Side-chain swaps in a minibinder against an archaeal Tudor domain protein

Our target is the hypervirulence associated protein TUDOR domain-containing protein of Natronolimnohabitans innermongolicus, possibly just one domain of it: MRSEFSVGDRVEAYIPKPDDPEHRYHGKTGRVVDILEDDLSDVMDNPSRGNIYTVEFDDPSLDSADFRFDDLQTPD

We start from this helical minibinder of 89 residues: SEEENERFYRKYFSEKQVEEAQAFARKYAKLPDVAELILEYAKERNLSEMQFKVLIKMAVDINPAIQDDRSKMKRYQQALKAYKALLAQ

Backbone model:
């Protein structure tokens, strides 16, 4: 089971809740272009939310945006 | 709890330092561009890497919704990365 993505990976945004600020990316495909590694898990009471992935979308009208692992899936 | 949080902070800060840092954290947790303010605060006090992380924890403890805010958490993580680079010099 995949636990992380790498730079260059093809991804699809999975943000199904309409009230999420990033819902406009739901179902859009792109490529991971940068990863900001999580370095705060040793102090947080709750589990860290993990790495932050920057995605550049195939649709040129969409700005690159930042996502968590759970916000992304492999495309079909 | 507040008591458990304060006990954790006291592992890394004196009582006076905790009071000062929490006052700062309440102020910067509301600001959109906090990375440079946190960096300056830490540099001025010659804080350790762990103390820097505890500052970020203080902000999240004050407003837990921050941890779900992708943009704010990115800025905090970037500030930590920059501070670690500074300490490595």
């Amino acid at each position: 089971m995949r636990s992380e993505f790498s730079v260059g990976d093809r991804v699809e945004a999975y943000i199904p809740k309409p009230d999420d600020p990033e819902h406009r990316y739901h179902g859009k495909t792109g490529r991971v272009v940068d990863i900001l590694e999580d370095d705060l898990s040793d102090v947080m009471d709750n589990p860290s939310r993990g790495n932050i992935y920057t995605v550049e979308f195939d649709d040129p009208s969409l700005d690159s945006a930042d996502f968590r692992f759970d916000d992304l899936q492999t495309p079909d | 709890s507040e008591e458990e949080n304060e006990r954790f902070y006291r592992k890394y800060f004196s009582e006076k330092q905790v009071e000062e840092a929490q006052a700062f954290a309440r102020k910067y947790a509301k600001l959109p561009d906090v990375a440079e303010l946190i960096l300056e605060y830490a540099k001025e006090r010659n804080l350790s890497e762990m103390q820097f992380k505890v500052l970020i924890k203080m902000a999240v403890d004050i407003n837990p919704a921050i941890q779900d805010d992708r943009s704010k958490m990115k800025r905090y993580q970037q500030a930590l990365k920059a501070y670690k680079a500074l300490l490595a010099q």

The site on the target is largely acidic. It includes a stretch from Leu36 to Arg49, where aspartates mingle with the hydrophobic Leu40, Val43 and Met44, along with nearby strands and loops. The binder faces it mainly with helices 4, 5 and 6. Every structure and every shift in binding here comes from computation, not measurement. Each variant is compared with the baseline, the best design so far.

1. We begin with p.Lys53His. In binder helix 4, Lys53 forms salt bridges with target Asp39 and Asp42, hydrogen-bonds to the Asp39 backbone and lies against Leu40 and Val43. The predicted binding verdict: much worsened. No reliable docking emerges. Histidine is shorter and mostly neutral, so it probably cannot serve these carboxylates.

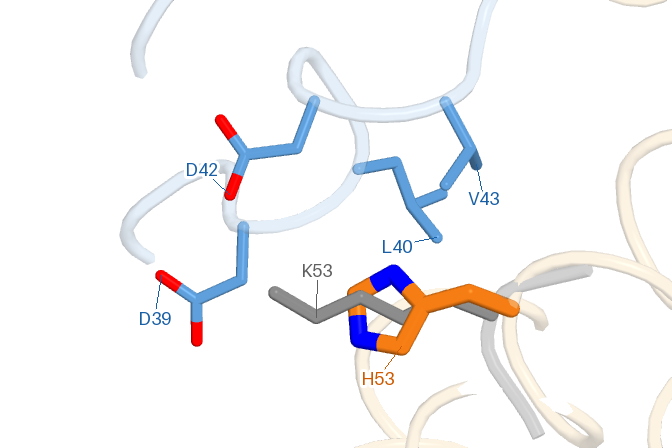
The p.Lys53His swap near target Asp39, Leu40, Asp42 and Val43, with the old side chain gray, the new one orange and target residues blue. Here and below, any dashes link polar atoms that lie close in one sampled model; the text goes by what most predictions agree on, which may be fewer bonds.

2. Binder Glu49, also in helix 4, sits near the like charge of target Asp39. For p.Glu49Met, the model expects binding to fall. Methionine finds no lasting partner, and binder Lys53 loses its salt bridge to Asp39. Perhaps the glutamate helps position that lysine.

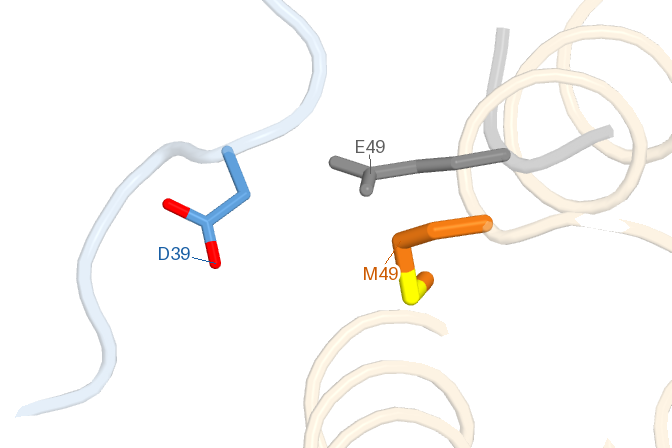
The p.Glu49Met swap near target Asp39.

3. In helix 6, binder Leu80 rests on target Asp39 and Leu40. The predicted consequence of p.Leu80Ile is weakened binding. Isoleucine keeps the same partners, although binder Gln77 comes off Leu40. Branching near the backbone may disturb the local fit.

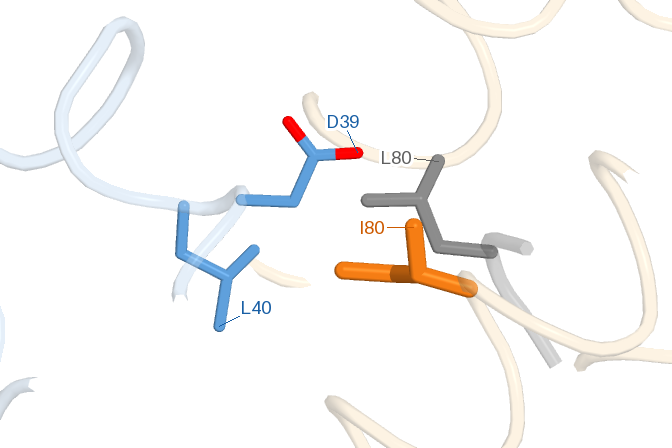
The p.Leu80Ile swap beside target Asp39 and Leu40.

4. Take p.Asp61Asn, in helix 4, where the binder's aspartate lies close to target Asp45. This variant looks like a worse binder than the baseline in the prediction. Asparagine removes the like charge and makes no regular contact, which leaves the decline unexplained.

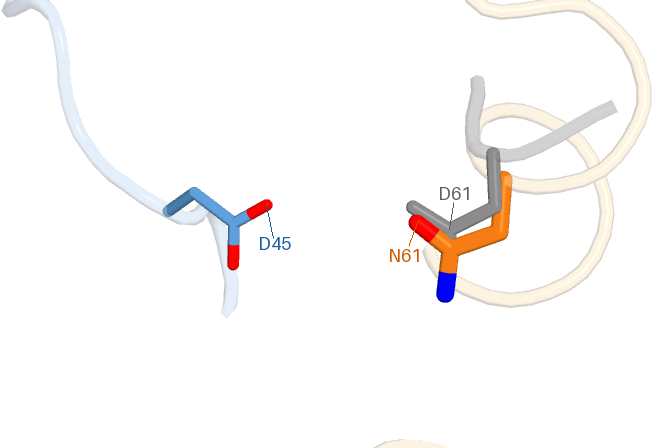
The p.Asp61Asn swap near target Asp45.

5. Binder Gln77, in helix 6, touches target Leu36 and Leu40 and hydrogen-bonds to Asp38 and the Asp39 backbone. Introduced here, p.Gln77His is a neutral change for predicted binding. Histidine leans on Asp38 and Leu40 without those hydrogen bonds, so its packing may compensate. We keep glutamine.

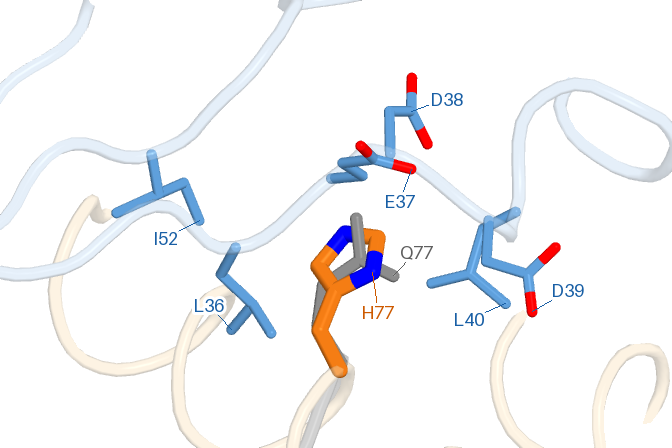
The p.Gln77His swap among target Leu36, Asp38, Asp39 and Leu40.

6. Binder Val60, in helix 4, nestles against target Met44. Introduce p.Val60Met and what you get is a steep decline in predicted binding. The model cannot place the binder with confidence. The longer side chain probably overfills the space beside Met44.

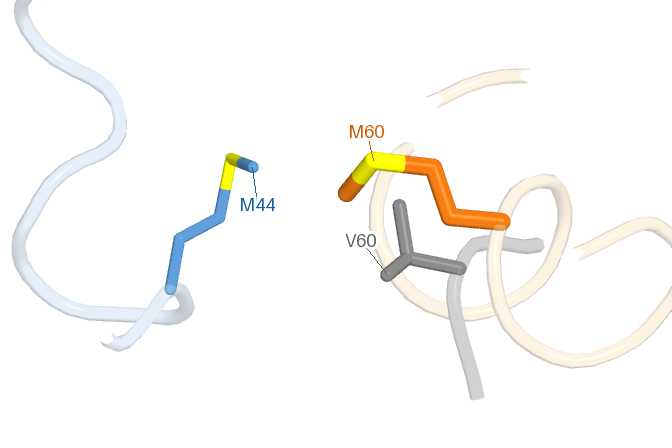
The p.Val60Met swap beside target Met44.

7. Next is p.Ile66Leu, in binder helix 5, where the isoleucine has no consistent contact with the target. The predicted binding verdict: improved. Leucine has none either, but binder Arg70 now lies against target Asp66, while binder Gln78 and Leu80 leave target Leu36 and Leu40, respectively. The benefit is presumably indirect, perhaps through how the helices settle. We carry this swap into the baseline.

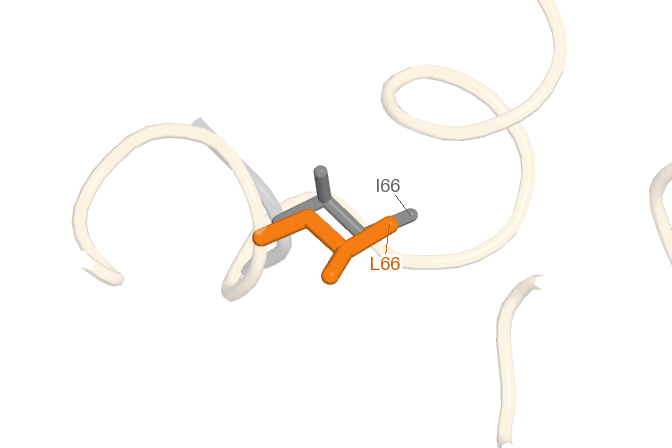
The p.Ile66Leu swap, with no target residue near enough to draw.

8. Binder Leu80 now rests only on target Asp39. For p.Leu80Asn, the model expects binding to fall sharply. Asparagine contacts target Leu40 instead, and binder Lys74 loses a hydrogen bond to target Thr54. A polar amide may be costly against that hydrophobic leucine.

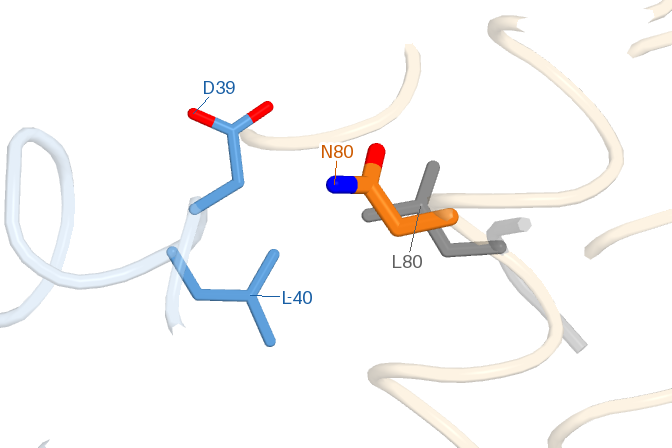
The p.Leu80Asn swap beside target Asp39 and Leu40.

9. In helix 6, binder Lys74 stretches over target Leu36 and Ile52, hydrogen-bonds to Thr54 and forms a salt bridge with Asp66. The computed consequence of p.Lys74Tyr is greatly weakened binding. Tyrosine keeps the packing but neither polar interaction, suggesting that the charged tip matters.

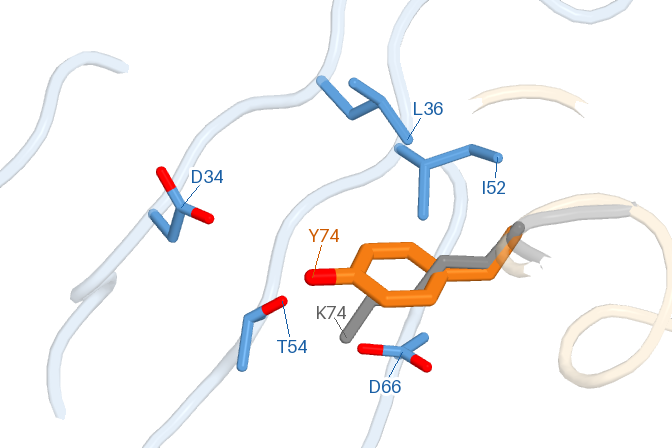
The p.Lys74Tyr swap among target Leu36, Ile52, Thr54 and Asp66.

10. Consider p.Arg70Tyr, in helix 6. The binder's arginine pairs with target Asp20 and Asp71 and touches Glu22 and Asp66. In the model, this variant looks like a far worse binder than the baseline. Tyrosine lies against target Arg68 and hydrogen-bonds to it, but the salt bridges vanish. This acidic cluster appears to need a positive charge.

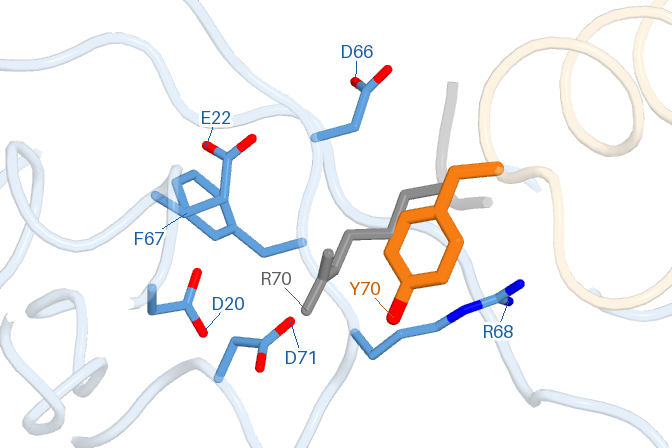
The p.Arg70Tyr swap near target Asp20, Glu22, Asp66, Arg68 and Asp71.

11. We return to binder Val60, against target Met44. Introduced here, p.Val60Ala is a major setback for predicted binding. Alanine still reaches Met44, but presumably buries too little surface. With methionine also faring badly, the space seems suited to valine's size.

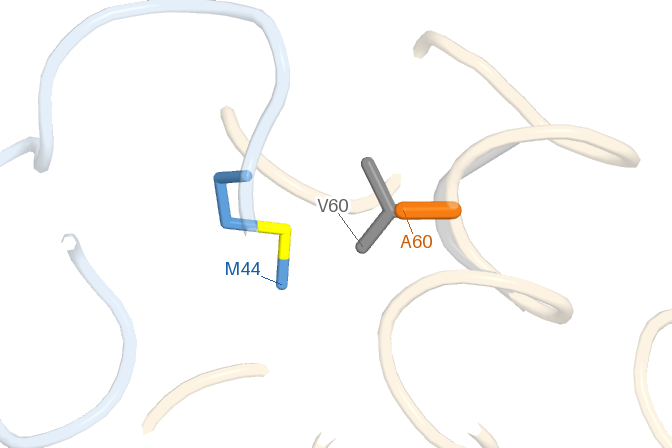
The p.Val60Ala swap beside target Met44.

12. Binder Met50, in helix 4, only grazes target Asp42 and Val43. Introduce p.Met50Ser and you get a decline in predicted binding. Serine makes no persistent contact. Methionine may offer useful cover at the rim, or simply support the helix better.

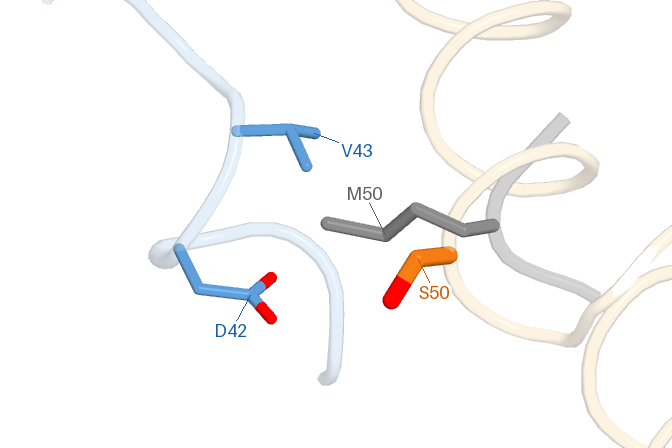
The p.Met50Ser swap near target Asp42 and Val43.

13. Now p.Ile56Leu, in helix 4, where the binder's isoleucine presses on target Leu40. The predicted binding verdict: worsened. Leucine meets the same partner, so the contacts offer little explanation. The exact side-chain shape may matter.

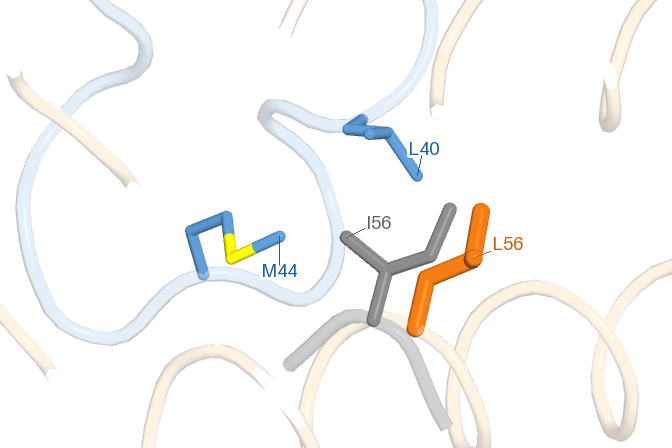
The p.Ile56Leu swap near target Leu40 and Met44.

14. Back to binder Leu80, resting on target Asp39. For p.Leu80Gly, the model expects binding to hold. Glycine makes no stable contact. Binder Lys53 and Lys84 lose their salt bridges to Asp39, while binder Gln77 gains a hydrogen bond to it and binder Lys81 reaches target Leu36. Apparently an empty space here is easier to accommodate than an ill-fitting isoleucine or asparagine. Leucine stays.

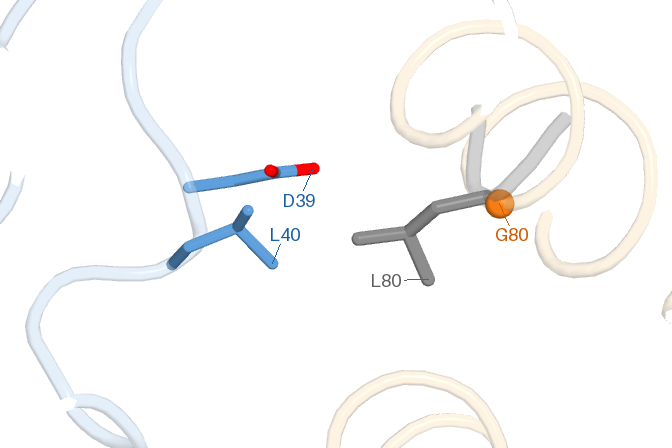
The p.Leu80Gly swap beside target Asp39 and Leu40.

15. With p.Lys74Phe we revisit the binder lysine that spans target Leu36, Ile52, Thr54 and Asp66. The predicted consequence is severely weakened binding. The ring contacts target Ile52, Asp66, Phe67 and Arg68, but the salt bridge and hydrogen bond are gone. As with tyrosine, aromatic packing seems a poor substitute for the amine.

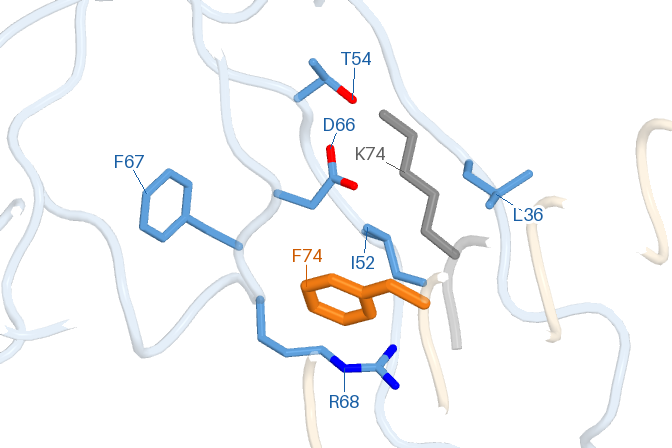
The p.Lys74Phe swap among target Leu36, Ile52, Thr54, Asp66, Phe67 and Arg68.

16. In the current baseline, binder Gln77 touches target Leu36 and Leu40 without hydrogen bonds. The p.Gln77Asn variant looks, by prediction, like a better binder than the baseline. Asparagine keeps that packing, adds Asp38, and hydrogen-bonds to Asp38 and the Asp39 backbone. Binder Leu80 also regains target Leu40. The shorter amide probably sits at a better distance from this loop, and we carry it forward.

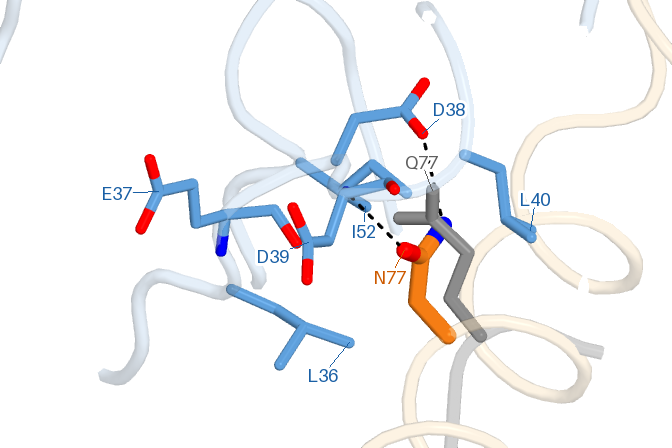
The p.Gln77Asn swap among target Leu36, Asp38, Asp39 and Leu40.

17. Binder Gln67, in helix 5, now lies on target Met44 and hydrogen-bonds to Asn46. Introduced here, p.Gln67Asn is a setback for predicted binding. Asparagine only brushes Asn46, so this position seems to need glutamine's reach.

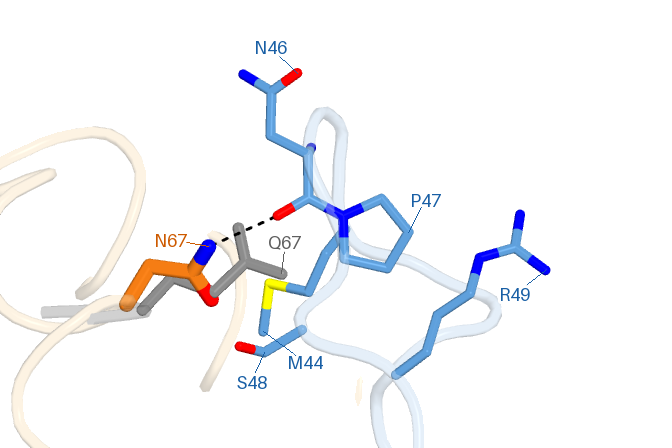
The p.Gln67Asn swap near target Met44, Asn46 and Arg49.

18. In helix 4, binder Lys57 covers target Val43 and forms a salt bridge with Asp45. Introduce p.Lys57Trp and what you get is a large decline in predicted binding. The binder docks differently, with tryptophan against target Met44. Lost charge and added bulk could both contribute.

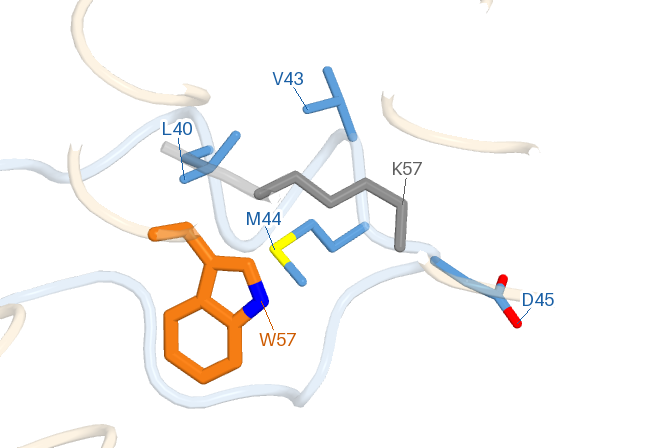
The p.Lys57Trp swap near target Leu40, Val43, Met44 and Asp45.

19. Take p.Gln67Gly, at the binder glutamine that meets target Met44 and Asn46. The predicted binding verdict: much worsened. Glycine holds no contact, the binder shifts, and binder Asp68 loses its salt bridge to target Arg49. New contacts form, including binder Lys74 with target Glu22, but evidently do not compensate. Reach again seems important, and glycine may also loosen helix 5.

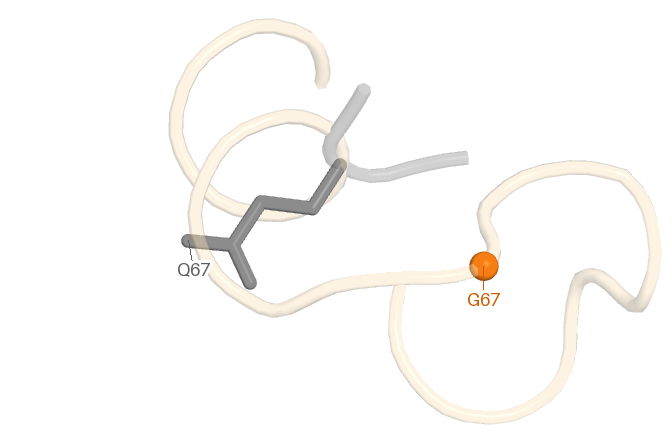
The p.Gln67Gly swap, with the old binder laid onto the new pose and no target residue near enough to draw.

The best design overall is p.Ile66Leu + p.Gln77Asn, predicted to bind far better than the start, with a confidently modelled interface: SEEENERFYRKYFSEKQVEEAQAFARKYAKLPDVAELILEYAKERNLSEMQFKVLIKMAVDINPALQDDRSKMKRYNQALKAYKALLAQ

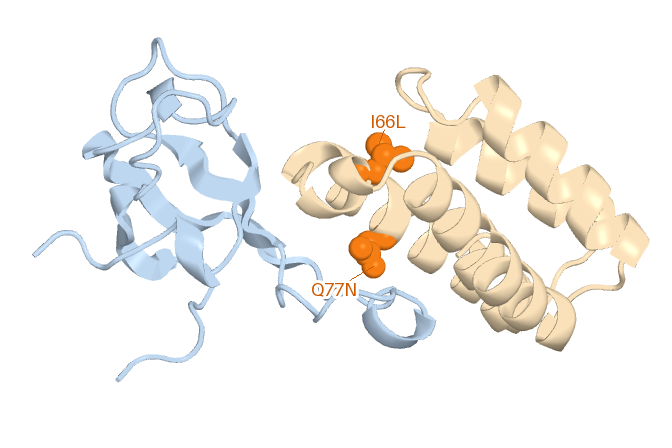
The whole final complex, with the target pale blue, the binder pale orange and the swapped side chains, Leu66 and Asn77, as orange spheres.

So what does this target want? The predictions favor long, positively charged side chains facing its carboxylates: binder Lys53 at target Asp39 and Asp42, Lys57 at Asp45, Arg70 at Asp20 and Asp71, and Lys74 at Asp66. They favor closely fitted hydrophobic residues too, with binder Ile56 on target Leu40 and Val60 on Met44. Amides do best when their length matches the gap, as with binder Asn77 at target Asp38 and Asp39, and binder Gln67 at target Met44 and Asn46. Away from the close contacts, the model prefers the binder's Leu66 and Met50.

The predictions argue against putting rings in place of those basic residues, resizing binder Val60 or shortening binder Gln67. At binder position 80, they tolerate leucine or glycine but disfavor isoleucine and asparagine. And although binder Glu49 and Asp61 sit near like charges, the neutral replacement tried at each lowers predicted binding, so an apparent repulsion alone is weak grounds for a swap.